# Mutating a nanobody against a bacterial ribbon-helix-helix domain-containing protein

Target sequence: MLTTTRFLPPEAVMCDIYASTDPSLYQSVARSVRIGGVVTSIKVERHFWQILEDIAAEGGLSLPQFLTQLHDEVIERRGEIGNFASLLRVVCATYLNRQLKP

Starting nanobody (both chains numbered sequentially): QVQLQESGGGLVQPGGSLRLSCAASGSIFVLYRMGWYRQVPGKERELVATIVGRRNTDFADSARGRFTISRGNAKNTVYLQMNNLKPEDTAVYYCWSQPILDEDDETWGQGTQVTVSS

Backbone model:
């Protein structure tokens, strides 16, 4: 639908894009997820959950499988997990950025 | 640590085909850029093809149109299908991986020889 906004003044196009953003996308959502046999509560914005599900599906994994493998790899590389929610947001951003760059 | 094992190299006549396989272990395959480089003795390794995810592929000009790269997610395996092979494709082919979160942490396989000669 963004291409049809070409008939609007530039300022109106920016306002329409901003105003049409679904507020639920930045609603924080806590999910209980089984990571390696332990139920863990993770809280990130709904939009990031959608992206994480897309990443897992691209890898042929369920979301819990993806999160478990990511968790295990981070511990293997760094020795600790740290702020997992923050890491998940960075993973989403990096993954999307790689799809735009070779 | 990621471990990479190549297979599928060999001797083939010009115009022939080979399929290289690279088995990766210890990784979240979808979060890695994977690919193939090749090296002729006395020269630097050169890129042949890369893949991110299932479909984001890139090729060197020398490979474009003749080679395809694909990823078998269930087995953490990357394939390079090489068609219409030419003598100048003769080289050691290396599987390569690079985490998208840490581009300096690349890993190389042991290499597999491809020889194209009549």

All structures and binding outcomes described here were predicted by computer, and none was measured.

## Candidate 1: Gly26Arg and Ile28Thr

Introduced into the binder's CDR1, Gly26Arg and Ile28Thr compromised the predicted affinity. Gly26 had only grazed the target, whereas Ile28 had packed against target Phe66, Gln69, Leu70 and Glu73. The variant had no reliable pose. A small, polar threonine may have covered that partly hydrophobic patch poorly, but the two mutations were not separated.

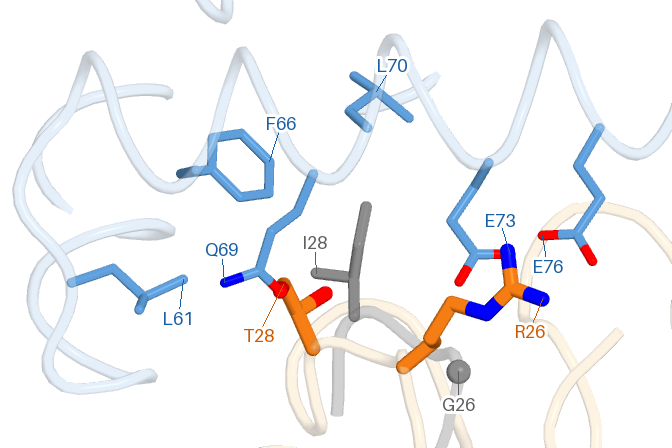
Gly26Arg and Ile28Thr near target Phe66, Gln69, Leu70, Glu73 and Glu76, with old side chains gray, new ones orange and target residues blue. These views use one predicted model apiece and draw its polar contacts as dashes; the text goes by what most predictions agree on, which may be fewer bonds.

## Candidate 2: Asp105Thr

Taken alone, the CDR3 variant Asp105Thr was predicted to bind about as tightly as the parent sequence. Asp105 had formed a salt bridge with target Arg77, which the neutral threonine scarcely reached. The ion pair apparently contributed little, as often happens when water competes for both charges. The parent was retained.

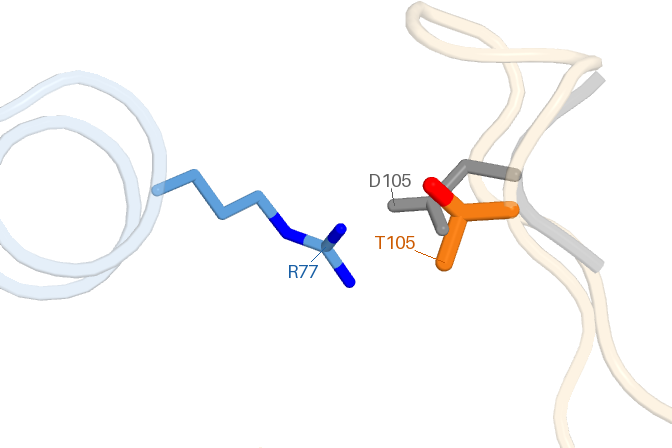
Asp105Thr beside target Arg77.

## Candidate 3: Val30Pro and Asp105Asn

When Val30Pro and Asp105Asn were made, predicted recognition of the target deteriorated sharply. Val30 in CDR1 had rested on target Ile55, Glu58 and Gly59, and the variant could not be placed with confidence. Because the charge at binder position 105 had just appeared dispensable, proline was the likelier cause: it restricts the backbone and might have distorted the loop.

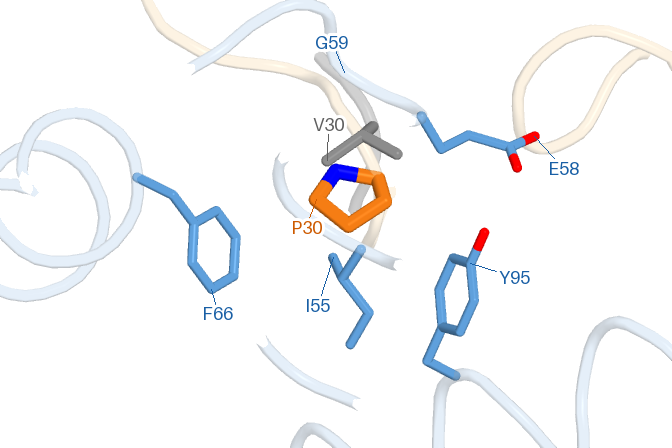
Val30Pro, laid onto the parent's pose, near target Ile55, Glu58, Gly59, Phe66 and Tyr95.

## Candidate 4: Pro99Asn and Leu101Phe

With Pro99Asn and Leu101Phe in CDR3, the binder was expected to bind much less strongly. Pro99 had only brushed target Arg77, while Leu101 had packed against target Val91 and Thr94. No dependable pose emerged. The rigid aromatic ring may have fitted that helical surface poorly, or removing proline may have loosened the loop.

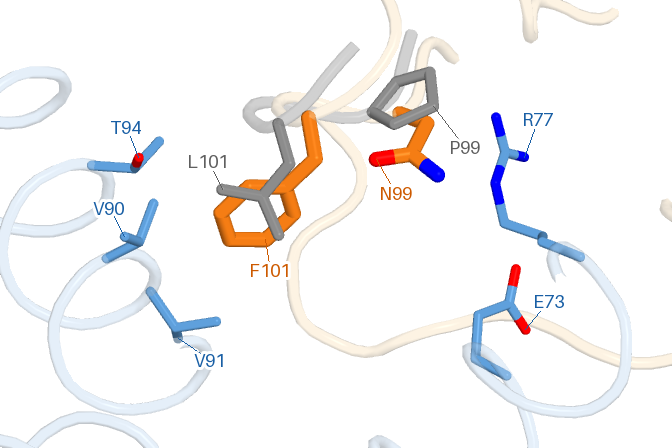
Pro99Asn and Leu101Phe near target Glu73, Arg77, Val90, Val91 and Thr94.

## Candidate 5: Gly53Asp and Leu101Phe

Modelled binding with Gly53Asp and Leu101Phe worsened greatly. Gly53 in CDR2 had lain at the edge of target Glu58, so aspartate could have brought like charges together. The pose was again uncertain. Two large losses now shared Phe101, which cast suspicion on it, although neither tested it alone.

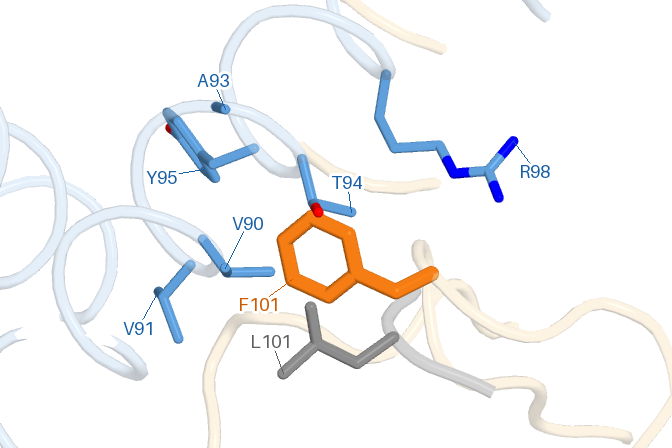
Leu101Phe, laid onto the parent's pose, near target Val90, Val91, Thr94 and Tyr95.

## Candidate 6: Ile28Thr and Val30Met

Introduced together, Ile28Thr and Val30Met lowered the computed affinity. Both altered CDR1 residues that had packed on target helices, Ile28 around Phe66 and Leu70, and Val30 around Ile55. Without a trustworthy pose, the new contacts were unknown. The recurrence of Thr28 suggested a need for a larger nonpolar side chain there, though the long methionine could also have interfered.

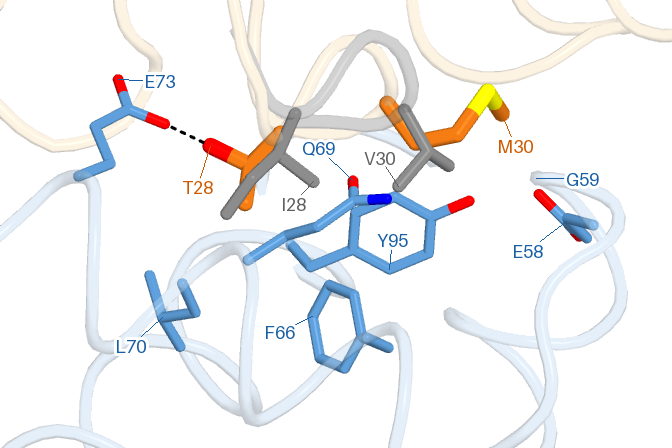
Ile28Thr and Val30Met near target Glu58, Gly59, Phe66, Gln69, Leu70 and Glu73.

## Candidate 7: Val30Phe and Pro99Ser

The variant carrying Val30Phe and Pro99Ser was predicted to bind far less tightly than the parent sequence. Val30 had sat close to the target helix at Glu58 and Gly59, where a phenyl ring may have lacked room. Serine also removed proline's constraint on CDR3. No convincing pose was found, and either change could have been responsible.

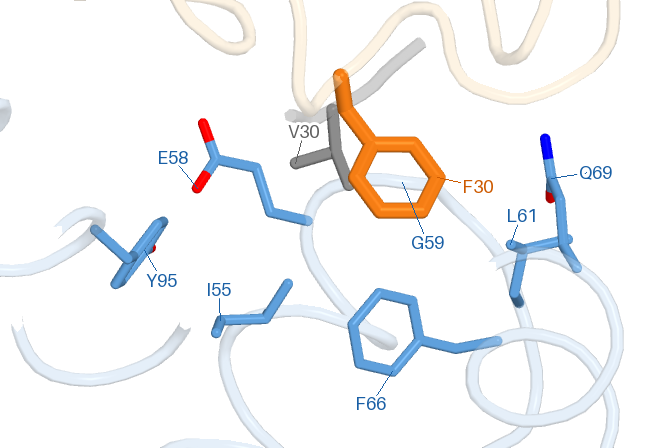
Val30Phe near target Ile55, Glu58, Gly59, Phe66 and Tyr95.

## Candidate 8: Val30Thr and Ile100Asp

Once Val30Thr and Ile100Asp were made, modelled recognition deteriorated severely. Ile100 in CDR3 had packed on target Thr94, Tyr95 and Arg98, with a backbone hydrogen bond to Arg98. The variant's placement was unresolved. Threonine is close to valine in shape, so the more probable cause was aspartate, whose charge is costly to bury against an aromatic ring.

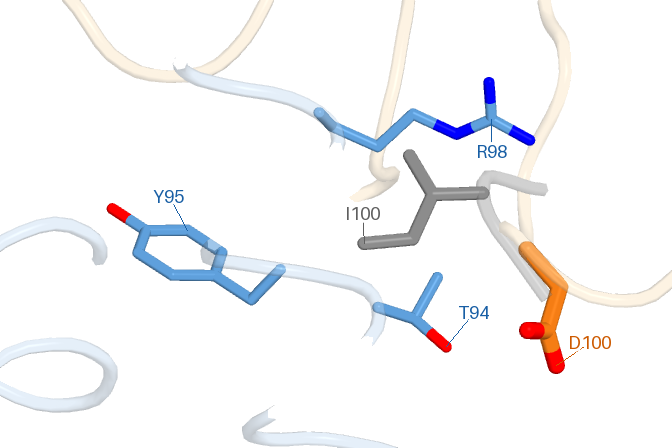
Ile100Asp, laid onto the parent's pose, near target Thr94, Tyr95 and Arg98.

## Candidate 9: Ile28Leu

Edited by Ile28Leu, the binder was expected to bind more strongly. Leucine kept the packing on target Phe66, Gln69 and Leu70 and the backbone hydrogen bond to Glu73, while giving up the packing on Glu73. These contacts did not explain the gain, although branching farther from the backbone may have allowed a better fit. This candidate became the parent sequence.

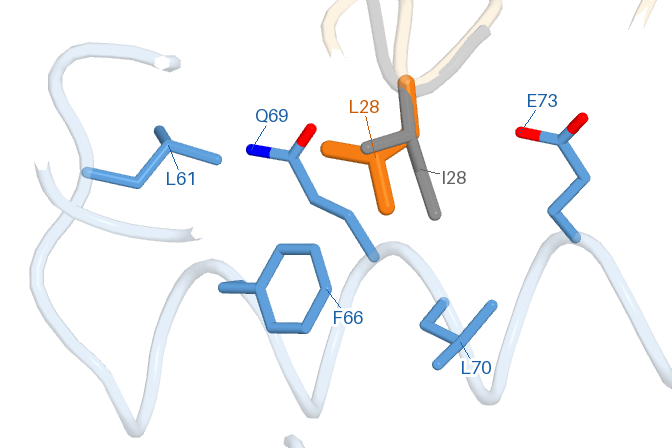
Ile28Leu near target Phe66, Gln69, Leu70 and Glu73.

## Candidate 10: Asn56Asp

Predicted binding with Asn56Asp worsened greatly. Asn56 in CDR2 had formed hydrogen bonds to the backbone of target loop residues Arg98 and Lys101, whereas aspartate made only slight contact with Arg98. Unlike an amide, a carboxylate cannot donate hydrogen bonds. In this parent it apparently lost those interactions without gaining any in return.

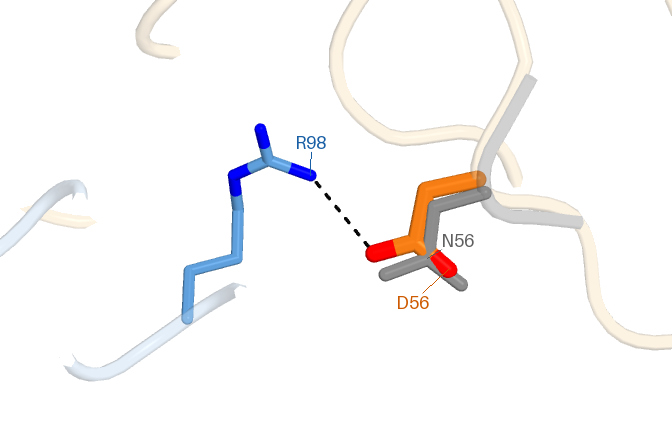
Asn56Asp beside target Arg98, with the old binder laid onto the new pose.

## Candidate 11: Asn56Tyr and Pro99Trp

Introduced into the binder, Asn56Tyr and Pro99Trp improved the predicted affinity. Tyr56 traded the hydrogen bonds of asparagine for packing on target Tyr95, Leu96 and Arg98. Trp99 lay against target Leu70, Glu73 and Arg77, where proline had made almost no contact. Both rings plausibly helped by burying more surface, but their contributions were not separated.

The pose also shifted. Binder Val30 and Val52 reached target Tyr95, and Leu28 exchanged its backbone hydrogen bond to target Glu73 for packing. Binder Ile100 no longer packed on target Arg98, and binder Arg33 moved away from that like charge. Both mutations were carried forward.

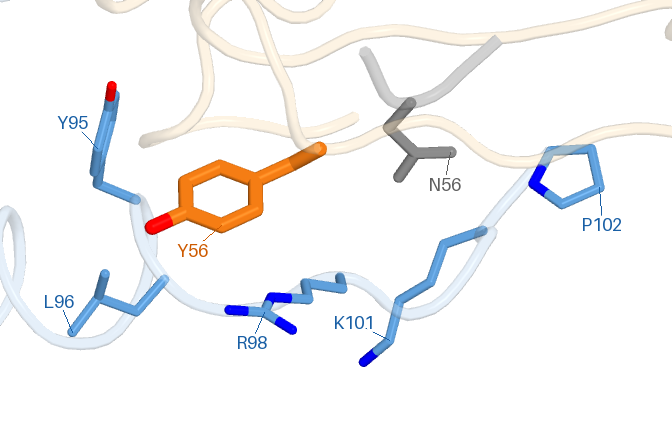
Asn56Tyr near target Tyr95, Leu96, Arg98, Lys101 and Pro102.

## Candidate 12: Trp99Glu

Taken alone, Trp99Glu was predicted to make binding far weaker than that of the new parent sequence, and it left no credible pose. Glutamate might have paired with target Arg77, but it could not replace the broad indole surface on Leu70 and risked repelling Glu73. The result suggested that this site rewarded packing more than charge.

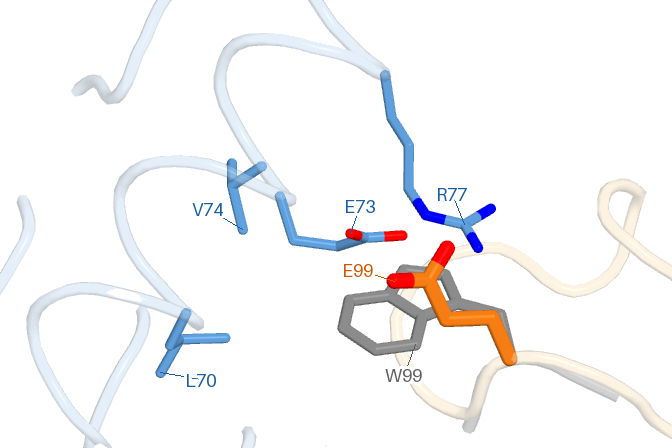
Trp99Glu, laid onto the parent's pose, near target Leu70, Glu73, Val74 and Arg77.

## Candidate 13: Leu28Ile and Trp99Asn

When Leu28Ile and Trp99Asn were made, computed recognition deteriorated markedly. Leu28 and Trp99 had both packed on target Leu70 and Glu73, and the variant had no well-defined pose. Isoleucine had been workable in the starting design, so replacing the large ring with a small polar amide probably cost more, though the reversion may have contributed.

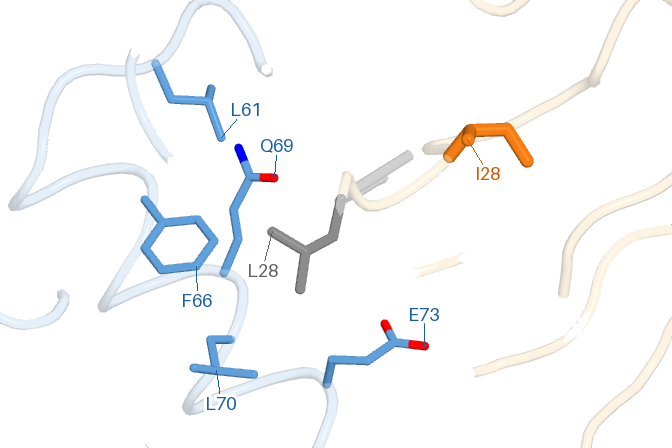
Leu28Ile, laid onto the parent's pose, near target Phe66, Gln69, Leu70 and Glu73.

## Candidate 14: Leu101Ser

Edited by Leu101Ser, the binder was expected to bind much less strongly. Leu101 had packed on target Val91 and made a backbone hydrogen bond to target Arg78. The variant could not be positioned reliably. Serine could in principle have kept the backbone bond, so the loss pointed to the missing hydrophobic side chain.

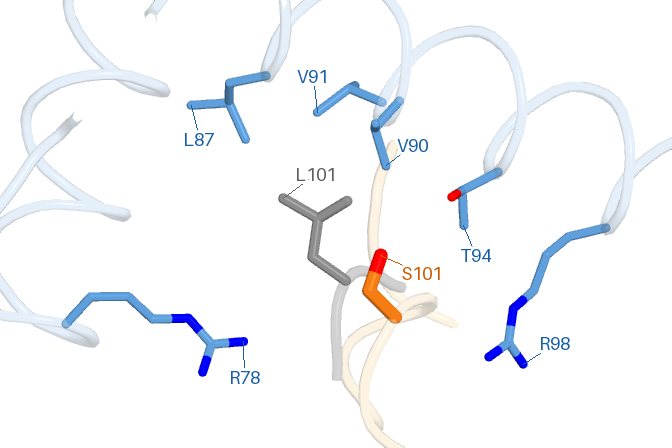
Leu101Ser near target Arg78, Leu87, Val90, Val91 and Thr94.

## Candidate 15: Arg54Thr

Modelled binding with Arg54Thr held roughly steady. Arg54 in CDR2 had engaged target Glu58 through a backbone hydrogen bond, which threonine preserved while adding another from its side chain. In this pose, neither the positive charge nor the extra bond seemed to matter much. Arginine was retained.

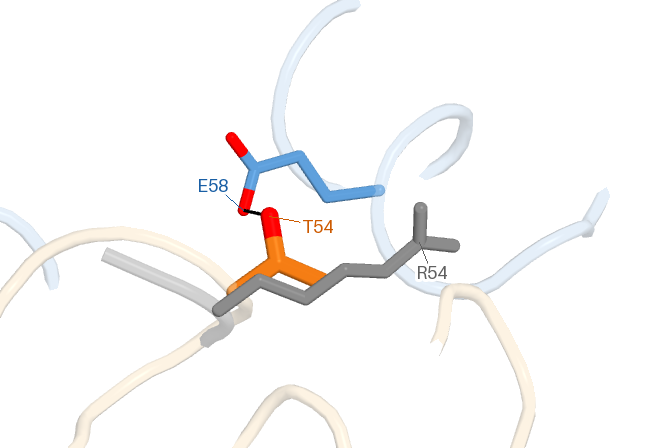
Arg54Thr beside target Glu58.

## Candidate 16: Ile100Ser

Introduced into CDR3, Ile100Ser severely compromised the predicted affinity. Isoleucine had packed on target Thr94 and Tyr95, whereas serine only grazed Thr94. The pose moved, and binder Val30 and Val52 also lost Tyr95. New contacts, including binder Phe29 with target Gly59, did not compensate. Ile100 therefore appeared to be a hydrophobic anchor, consistent with the earlier result involving aspartate.

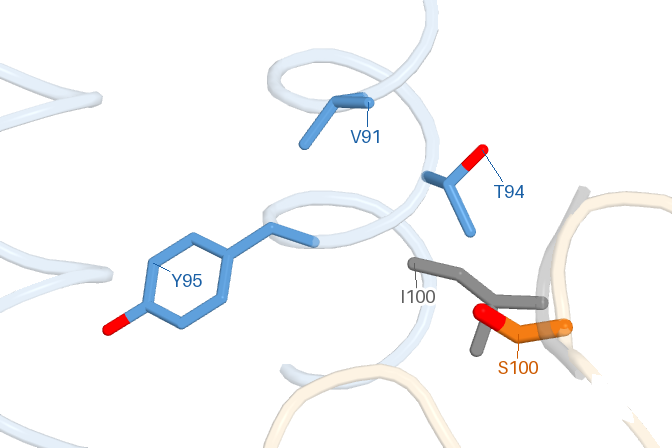
Ile100Ser near target Val91, Thr94 and Tyr95.

## Candidate 17: Val52Thr and Tyr56Asp

The CDR2 variant carrying Val52Thr and Tyr56Asp was predicted to bind far more tightly than the parent sequence. Thr52 packed on target Leu100, where valine had contacted Tyr95. Asp56 packed against target Arg98 and formed a salt bridge with it. Binder Arg54 took over tyrosine's packing on target Tyr95 and Leu96 and hydrogen-bonded to the Leu96 backbone, giving up its bond to Glu58. Binder Val30 lost target Tyr95, and binder Tyr32 lost its hydrogen bond to target Glu73.

Asp56 had been strongly unfavorable in candidate 10, which lacked both Thr52 and Trp99. Its value thus seemed to depend on surroundings that let it reach Arg98. Neither mutation could be credited alone, and both entered the parent sequence.

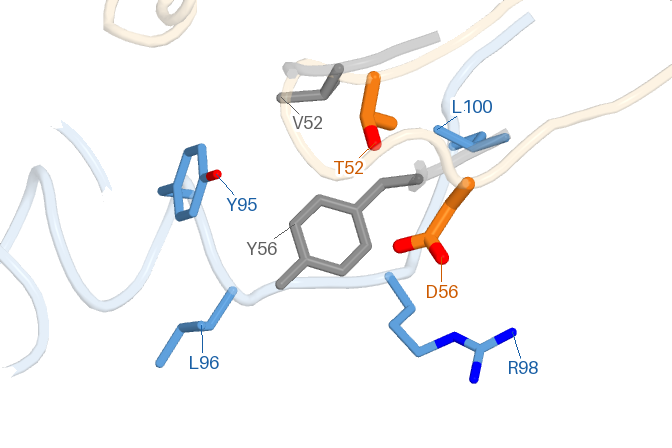
Val52Thr and Tyr56Asp near target Tyr95, Leu96, Arg98 and Leu100.

## Candidate 18: Val30Thr

When Val30Thr was made, predicted recognition continued essentially unaltered. Threonine kept the packing on target Glu58 but lost Ile55 and Gly59, suggesting that a small branched residue sufficed here. This supported Ile100Asp as the main cause of the loss in candidate 8, although the parents differed. Valine was retained.

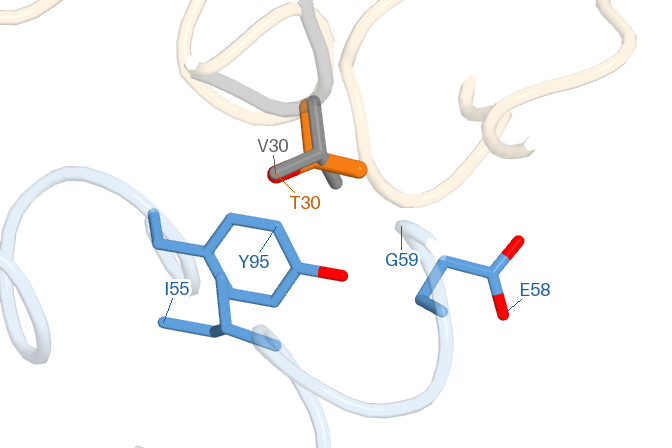
Val30Thr near target Ile55, Glu58, Gly59 and Tyr95.

## What the predictions favored

Candidate 17 was the best overall. It differed from the starting nanobody by Ile28Leu, Val52Thr, Asn56Asp and Pro99Trp, had a confidently modelled interface, and was predicted to bind far more strongly.

Final sequence: QVQLQESGGGLVQPGGSLRLSCAASGSLFVLYRMGWYRQVPGKERELVATITGRRDTDFADSARGRFTISRGNAKNTVYLQMNNLKPEDTAVYYCWSQWILDEDDETWGQGTQVTVSS

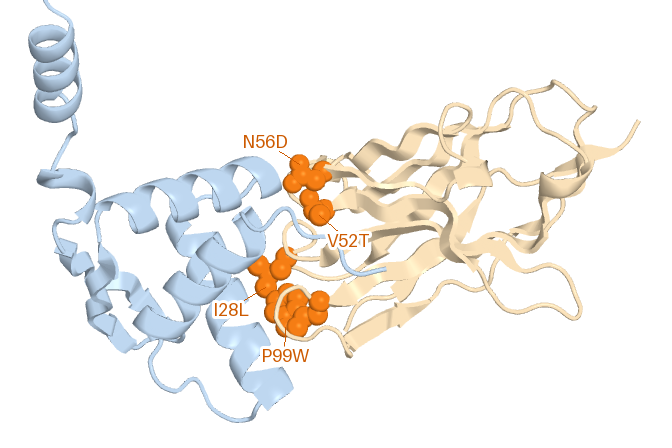
The final complex, with the target pale blue, the binder pale orange and side chains that differ from the start shown as orange spheres.

The predictions favored hydrophobic side chains against the target's helices. Binder position 28 did best with leucine on target Phe66 and Leu70, and position 99 with tryptophan across target Leu70, Glu73 and Arg77. Binder Ile100 covered target Thr94 and Tyr95, while Leu101 met target Val91, as did the unmutated Leu31. Every candidate with a small polar or acidic replacement at binder position 28, 99, 100 or 101 fared worse.

Against the target's C-terminal loop, the favored CDR2 combined Thr52 on Leu100 with Asp56 paired to Arg98, supported by binder Arg54 on Tyr95 and Leu96. This arrangement was seen only with Trp99 present, and the predictions argued against installing Asp56 in isolation. The salt bridge from binder Asp105, by contrast, appeared optional in the starting design.

Binder position 30 accepted valine or threonine. Proline, methionine or phenylalanine there, and phenylalanine at binder position 101, appeared only in double mutants with weaker predicted binding, which made them choices to avoid provisionally.